# Substitutions in a nanobody against a PqqD family protein

The nanobody covered a patch made up of an exposed strand and a neighbouring helix on a PqqD family protein from an Elusimicrobiota bacterium. All structures and binding verdicts here came from computation, with no experimental measurement behind them.

Target sequence: MIYNQGMGYKPKKGLAHREIDGSVYIVDAAGSRLHRLNGTGSFIWKNLASGKTPGSIAAALRKEFEVSGEEASADTEDFIRELEKAGLVEEK

Starting nanobody: EVKLVESGGGLVQPGGSLRLSCAASGSDFILPIMGWYRQTPGKQRDLVADITKNGLETYGDSVKGRFTISRDNTKNTVYLQMNSLKPEDTAVYYCYGIDDDDNVYWGQGTQVTVSS

The predicted pose of the binder on its target:
């Protein structure tokens, strides 16, 4: 299955999330879990929460962290997959 | 075959700290997920924390922000910093890892005892 960078993802409904000192924290009350994202992950999450597409996020990541376009796309795709497996995001 | 080797357990007073380590050997690749469960006698294993290779941290409810998980992908090693330890944290702590084929690996366990 080919990941389509034009597809949208959004935070799953019913999750509480907030940023504290540059790190995003996510509370999954249904699963009794707390999640914490690192700096790169927090950047990706905030852009997803604001409605940006994976392709747009990868472009922003490239600029923000001075990585190659290929590296930025791979990092974004991998992290969104991790978020999806953890039940934290859903396709629009 | 992946082998998980834990270290760092022991006896500590209430309010103290311990740092657990778990190294994966026998793998040429970075495990997608590594972490810890703990078990007290007569109970099922409970998630303490795990972390993905890209740094998504997940914590069980029982640790209440007192524990911090981290990993070093170059060493295929995961760490658990346990602060503000309480007697109810007394348990056998099992390292676990999940590979790309969803196979689950468990360490032999390390005893953590919090008692005065």
């Amino acid at each position: 299955m080919i990941y389509n960078q034009g597809m949208g993802y959004k935070p799953k409904k019913g999750l509480a999330h907030r940023e504290i000192d540059g790190s995003v924290y996510i509370v999954d009350a249904a699963g009794s879990r707390l999640h914490r994202l690192n700096g790169t992950g927090s950047f990706i999450w905030k852009n997803l929460a604001s409605g940006k597409t994976p392709g747009s996020i990868a472009a922003a990541l490239r600029k923000e962290f001075e990585v190659s376009g290929e590296e930025a796309s791979a990092d974004t795709e991998d992290f969104i997959r991790e978020l999806e497996k953890a039940g934290l995001v859903e396709e629009k | 075959e992946v082998k998980l080797v834990e270290s760092g357990g022991g006896l500590v007073q209430p309010g103290g700290s311990l740092r657990l380590s778990c190294a994966a050997s026998g793998s040429d690749f970075i495990l997608p997920i590594m972490g810890w469960y703990r078990q007290t006698p007569g109970k099922q294993r409970d998630l303490v924390a795990d972390i993905t290779k890209n740094g998504l941290e997940t914590y069980g409810d029982s640790v209440k922000g007192r524990f911090t998980i981290s990993r070093d992908n170059t060493k295929n090693t995961v760490y658990l910093q346990m602060n503000s330890l309480k007697p109810e944290d007394t348990a056998v702590y099992y390292c676990y890892g999940i590979d790309d084929d969803d196979n689950v690996y468990w360490g032999q366990g390390t005893q953590v005892t919090v008692s005065s």

Residues are numbered sequentially along each chain, without an antibody numbering scheme. Initially, the binder's CDR2 paired its backbone with target Leu34 and Arg36 on the strand, while binder Thr52, Asn54 and Leu56 met Glu82 on the helix. Each variant was compared with the baseline, meaning the best design up to that point.

## 1. T52L, N54H and L56K

Together, T52L, N54H and L56K produced a large predicted loss. Binder Thr52 and Asn54 had hydrogen-bonded to target Glu82, and Leu56 had packed against Glu82, Leu83 and Leu88. No reliable pose emerged. Removing a hydroxyl and putting a charge beside leucines could both have hurt.

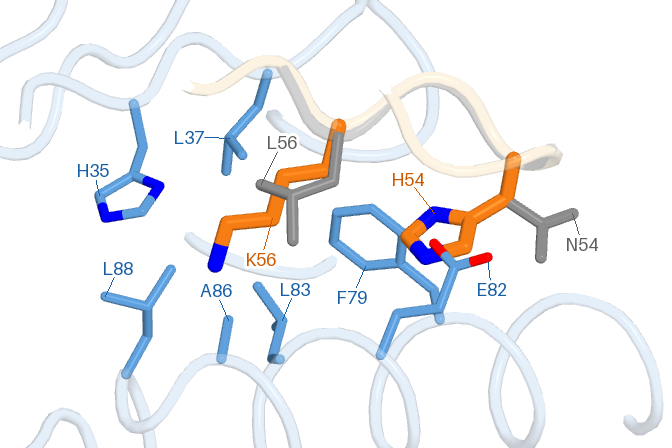
L56K and N54H overlaid on the baseline pose near target Phe79, Glu82 and Leu83, with old side chains gray, new ones orange and target residues blue. Each close-up shows one of several predicted models, with close polar atoms joined by dashes; a bond that most other predictions lack is treated as absent in the text.

## 2. G55D

With G55D, predicted affinity decreased sharply. Binder Gly55, in CDR2, had only grazed target Arg36, Leu37 and Asn38, and the variant could not be placed with confidence. Glycine permits unusual backbone angles, so this loop may have been sensitive to losing it.

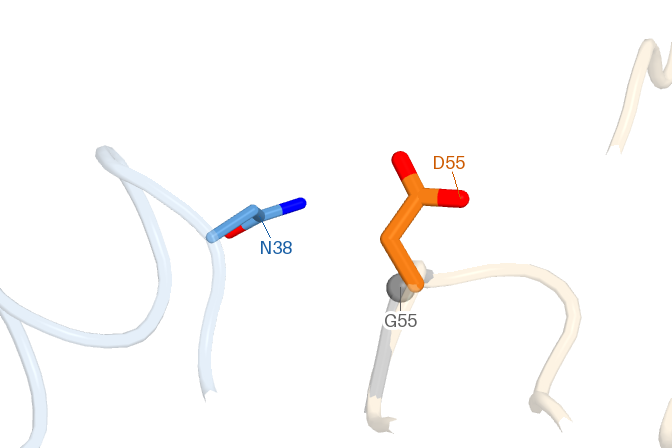
G55D overlaid on the baseline pose beside target Asn38.

## 3. Y59L

Y59L outperformed the baseline in silico and was carried forward. Like the tyrosine, binder Leu59 made a backbone hydrogen bond with target Leu34, but it also packed against that residue. This hydrophobic contact may have outweighed the loss of the backbone bond between binder Asp61 and target Ser32.

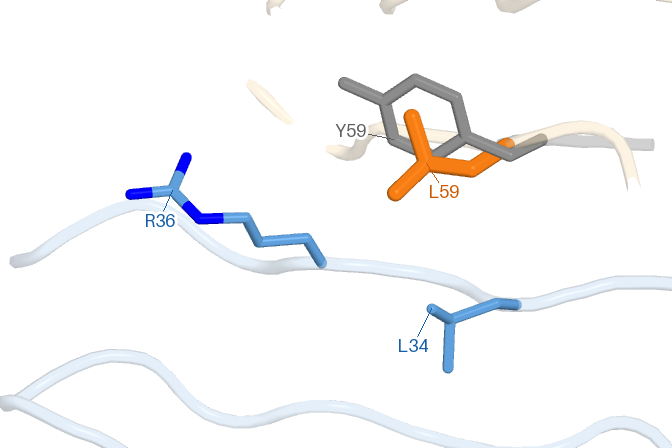
Y59L beside target Leu34 and Arg36.

## 4. G55L and L59V

The combination of G55L and L59V was far inferior by the score. It replaced the glycine near target Asn38 and shortened the side chain resting on target Leu34. With the binding mode left uncertain, neither substitution could be singled out.

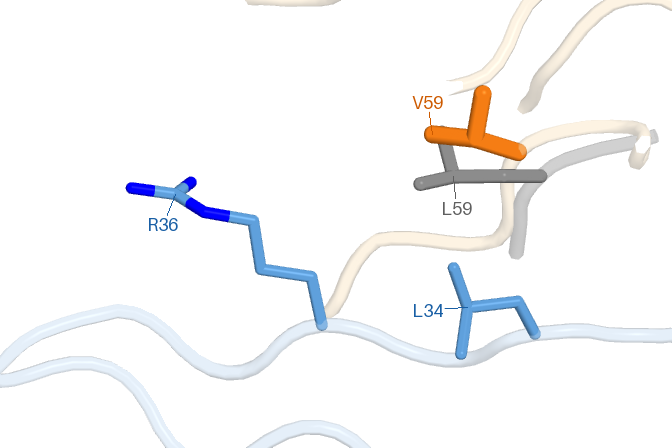
L59V overlaid on the baseline pose near target Leu34 and Arg36.

## 5. L56M

L56M was expected to reduce affinity. In this baseline, binder Leu56 packed against target Leu37, Phe79, Glu82, Leu83 and Leu88, whereas methionine retained only Leu37 and Glu82. The branched leucine apparently filled this largely hydrophobic hollow more fully.

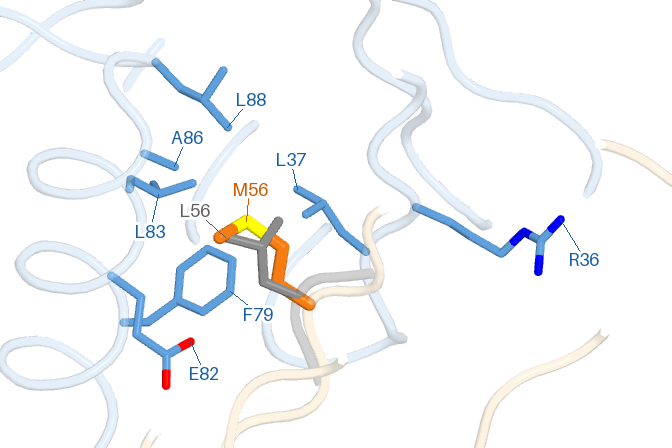
L56M among target Leu37, Phe79, Glu82, Leu83 and Leu88.

## 6. L56F, E57Q and L59V

The variant carrying L56F, E57Q and L59V underperformed badly in silico, yielding no dependable pose. Binder Glu57 had formed a salt bridge with target Arg36, which neutral glutamine cannot reproduce. The other substitutions reshaped side chains facing the hollow and target Leu34, so the causes may have been several.

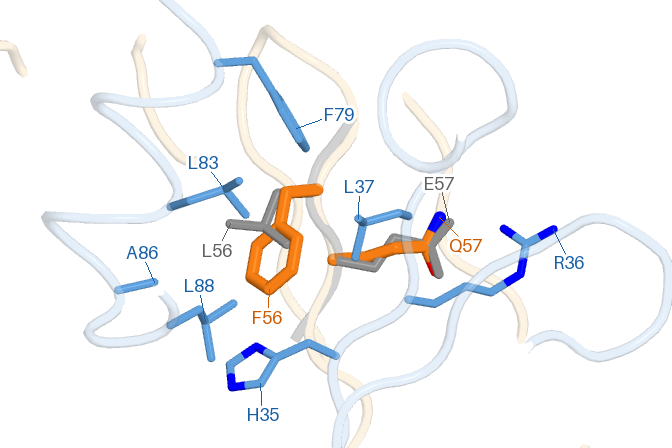
L56F and E57Q overlaid on the baseline pose near target Arg36, Leu37 and Phe79.

## 7. G55L

On its own, G55L brought a large predicted loss and no trustworthy complex. This substitution was therefore enough to disrupt the modelled binding of the Leu59 baseline. The glycine's faint contacts with target Arg36, Leu37 and Asn38 did not explain why.

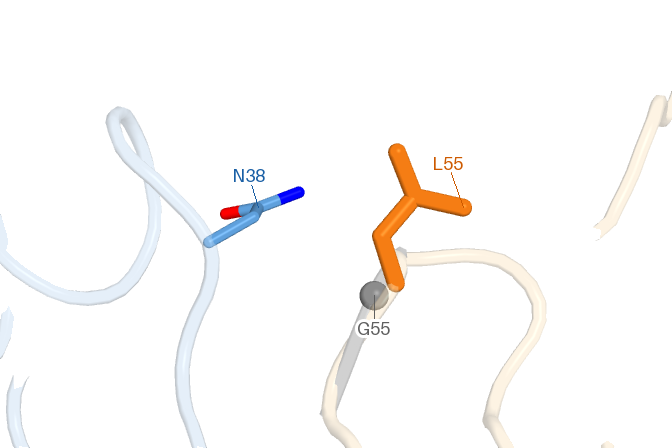
G55L overlaid on the baseline pose beside target Asn38.

## 8. G55N

G55N was expected to reduce affinity greatly. Asparagine often stands in for glycine in turns, yet the binder's position on the target became uncertain. On this baseline, neither a small polar residue nor a hydrophobic one suited the spot beside target Asn38.

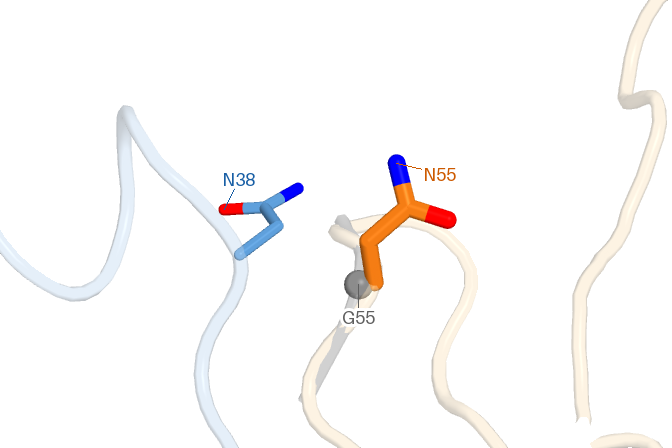
G55N overlaid on the baseline pose next to target Asn38.

## 9. G55R, T58D and D102G

Predicted affinity decreased steeply with G55R, T58D and D102G. Binder Thr58 had packed against target Arg33 and His35 and hydrogen-bonded to His35, while Asp102 in CDR3 had formed a salt bridge with target Lys85. No credible pose remained, and with Gly55 also replaced, the separate effects were unknown.

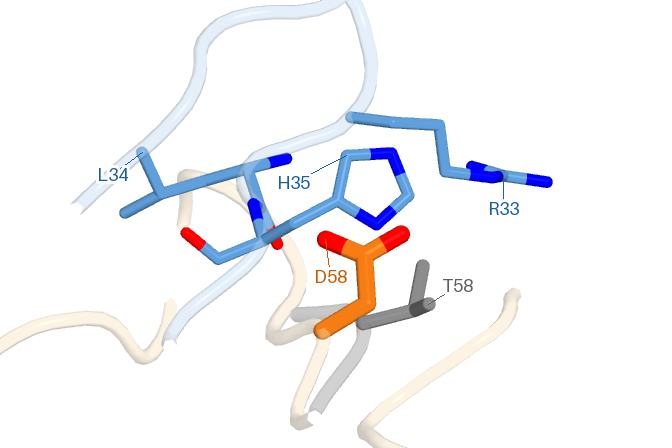
T58D overlaid on the baseline pose near target Arg33, Leu34 and His35.

## 10. N54S

N54S left predicted affinity about unchanged, and the baseline stayed. Binder Ser54 kept the backbone hydrogen bonds to target Asn38 and Glu82 and the side-chain bond to Glu82, while its packing shifted from Glu82 to Phe79. A hydroxyl seemed to serve the carboxylate as well as an amide did.

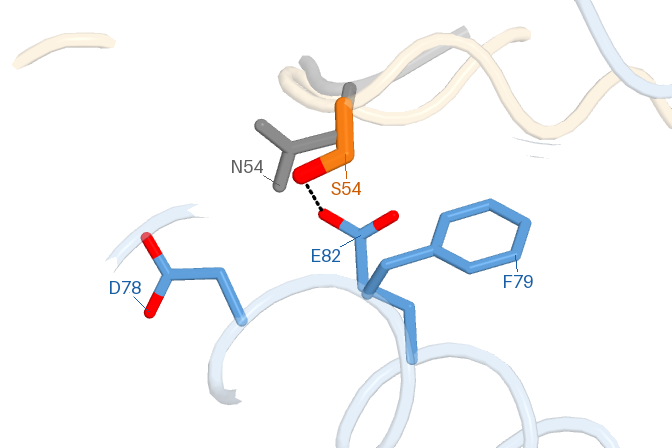
N54S beside target Asp78, Phe79 and Glu82.

## 11. T58V, L59Q and D102W

A large predicted loss followed T58V, L59Q and D102W. Valine lacked threonine's hydroxyl for target His35, glutamine was a more polar neighbour for Leu34, and tryptophan had no charge for Lys85. Any of these might have mattered, but there was no reliable structure to inspect.

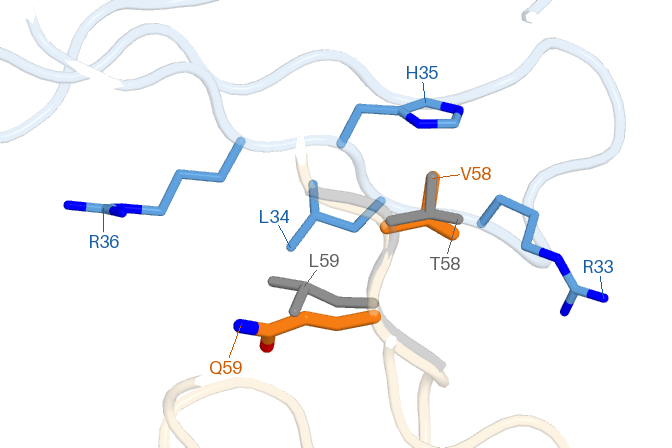
T58V and L59Q overlaid on the baseline pose along target Arg33 to Arg36.

## 12. N54K and L56V

N54K with L56V was much inferior by the score, and its pose was unresolved. Lysine might seem a natural partner for target Glu82, but it is much longer than the asparagine that had bonded there. Valine may also have been too short for the hollow that binder Leu56 had occupied.

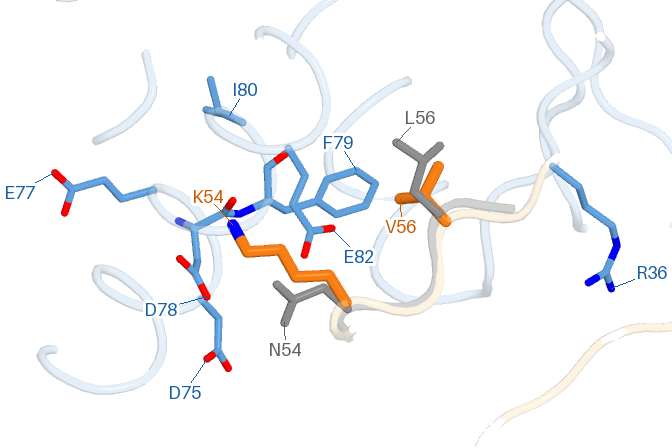
N54K and L56V overlaid on the baseline pose near target Asp78, Phe79 and Glu82.

## 13. L31F, P32A and L59Y

The set L31F, P32A and L59Y underperformed heavily in silico, with no convincing placement. Binder Leu31 and Pro32, in CDR1, had made no lasting target contact. Since Tyr59 had been compatible with the starting pose, the CDR1 substitutions were the likelier cause, perhaps through altered loop shape.

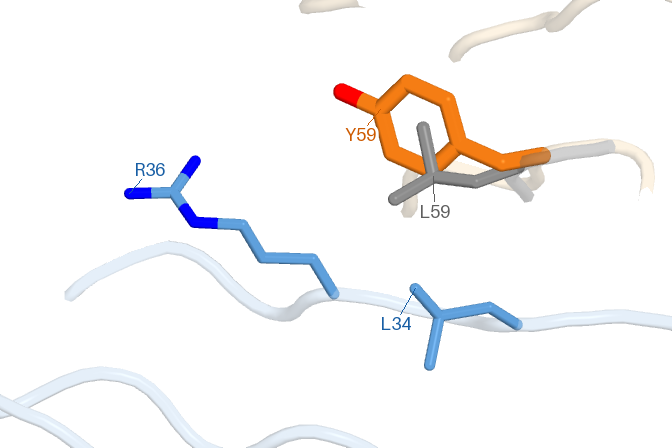
L59Y near target Leu34 and Arg36.

## 14. G55L and L59Y

Pairing G55L with L59Y gave a predicted gain, and both were carried forward. Binder Tyr59 kept the backbone bond to target Leu34 without leucine's packing. Binder Leu55 only brushed target Arg36 and Asn38, and binder Asn54 lost its backbone bond to Asn38.

These contacts did not account for the gain. The new baseline was simply the starting sequence plus G55L, so the substitution that was strongly disfavoured alongside Leu59 was favoured alongside Tyr59.

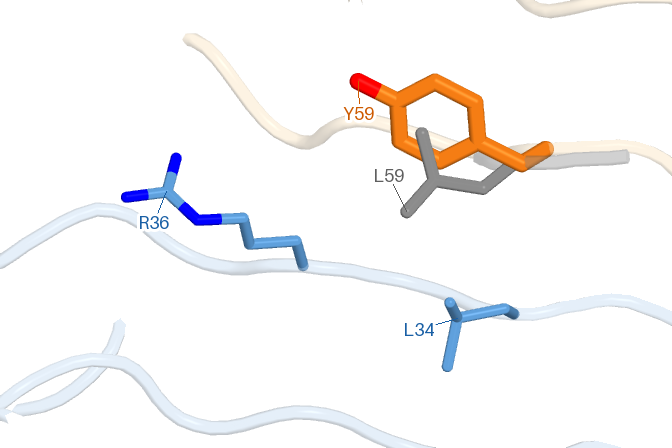
L59Y beside target Leu34 and Arg36.

## 15. L56M

On this baseline, L56M decreased predicted affinity sharply. Binder Leu56 had packed against target Leu37, Glu82, Leu83 and Leu88, and the methionine variant gave no secure pose. Poorer filling of the hollow was again a possible reason.

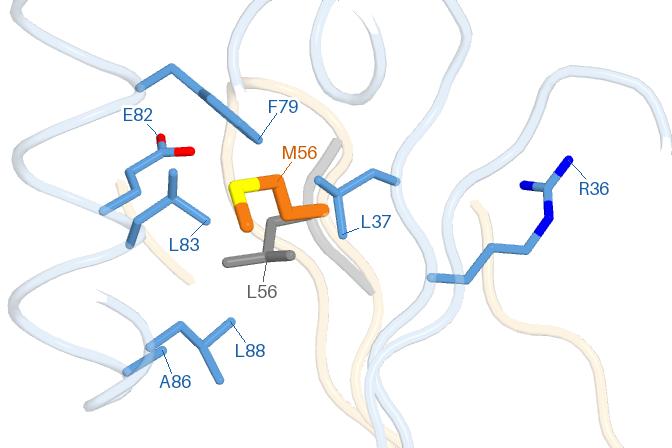
L56M overlaid on the baseline pose among target Leu37, Glu82, Leu83 and Leu88.

## 16. Y59A

Y59A was expected to reduce affinity substantially, and the complex could not be modelled reliably. Binder Tyr59 had bonded to target Leu34 through its backbone, which alanine could in principle also do. The larger side chain may have helped hold that stretch of CDR2 in shape.

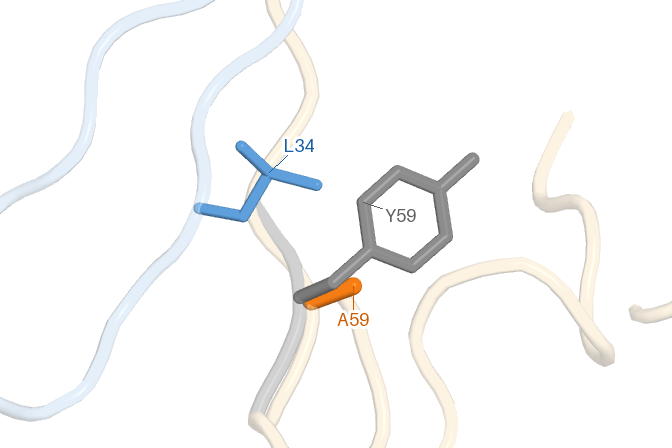
Y59A overlaid on the baseline pose beside target Leu34.

## 17. I33K, L56M and V104E

The variant with I33K, L56M and V104E was superior by the score and became the baseline. Binder Met56 packed against target Leu37 and Glu82 but gave up Leu83 and Leu88. Binder positions 33 in CDR1 and 104 in CDR3 had no persistent target contact before or after.

Because L56M alone had caused a large predicted loss on the same baseline, one or both new charged residues evidently made the difference. They may have acted through loop conformation or overall electrostatics, but the contacts did not reveal how.

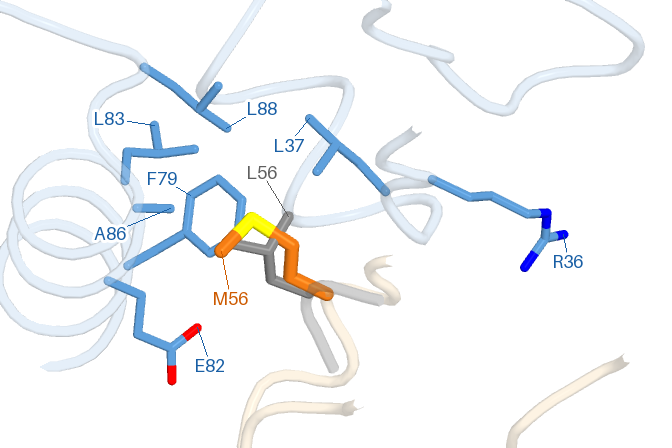
L56M among target Leu37, Glu82, Leu83 and Leu88.

## 18. M56V, E57Y and T58M

Substituting M56V, E57Y and T58M led to a large predicted loss and an undetermined binding mode. This shortened the side chain against target Leu37, removed the charge paired with Arg36 and took away the hydroxyl bonded to His35. Their individual costs could not be separated.

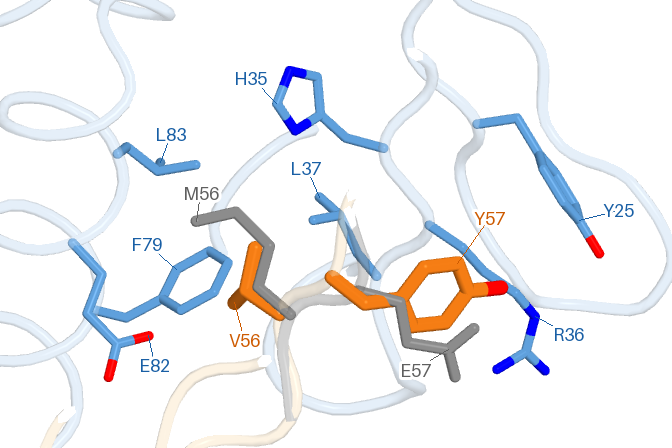
M56V and E57Y overlaid on the baseline pose near target His35, Arg36 and Leu37.

## 19. N54S and I98V

N54S with I98V was roughly level by the score and was not adopted. Binder Ser54 preserved the hydrogen bonds to target Glu82 but not the packing, and binder Leu55 lost the packing it had acquired against target Asn38. Binder position 98 in CDR3 made no regular target contact as either residue.

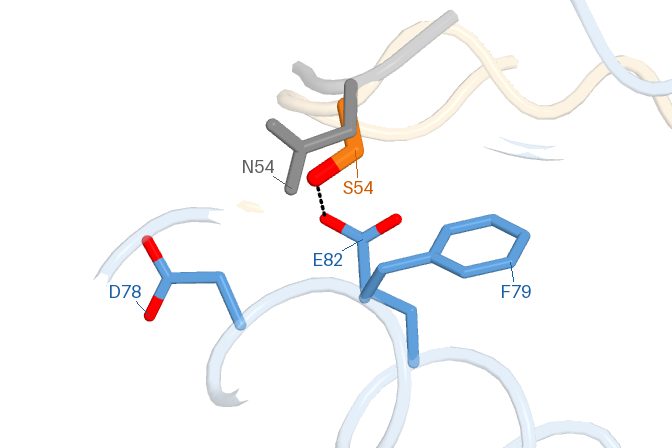
N54S beside target Asp78, Phe79 and Glu82.

## The resulting design and the target's preferences

The best design was variant 17, which carried I33K, G55L, L56M and V104E. It had a confidently modelled interface and far outperformed the starting nanobody in silico.

Final nanobody: EVKLVESGGGLVQPGGSLRLSCAASGSDFILPKMGWYRQTPGKQRDLVADITKNLMETYGDSVKGRFTISRDNTKNTVYLQMNSLKPEDTAVYYCYGIDDDDNEYWGQGTQVTVSS

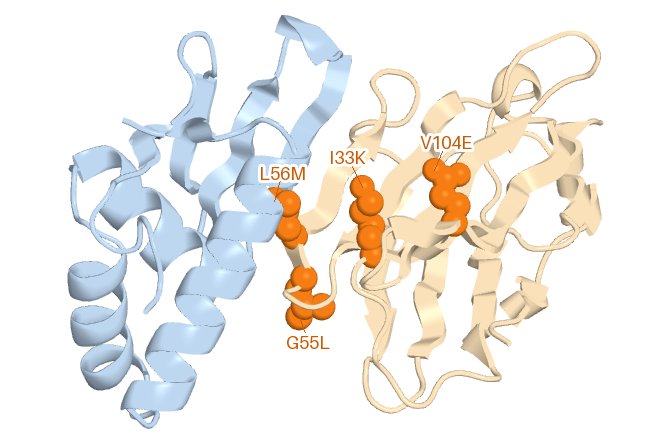
The whole final complex, with the target pale blue, the binder pale orange and side chains that differ from the start as orange spheres.

The predictions favoured an interface carried by CDR2, with the backbones of binder positions 57 and 59 paired to target Arg36 and Leu34. Target Glu82 was served by small hydrogen-bond donors, namely Thr52 and either asparagine or serine at 54. Position 56 suited a hydrophobic side chain against target Leu37 and Glu82, with leucine preferred in direct comparisons and methionine coming out ahead only alongside Lys33 and Glu104. Position 59 favoured tyrosine or leucine, and leucine at 55 helped with Tyr59 but hurt with Leu59.

The favoured designs also kept binder Glu57 against target Arg36, Thr58 against His35 and Asp102 against Lys85, although none was substituted alone. Binder framework residues Leu47 and Asp61 added contacts with target Arg33 and Ser32, respectively.

The predictions argued against alanine at 59 and against replacing Gly55 with aspartate in the starting design or asparagine in the Leu59 background. More tentatively, they disfavoured combinations that removed the charged and hydrogen-bonding partners above, put bulky residues at 54, or altered binder Leu31 and Pro32.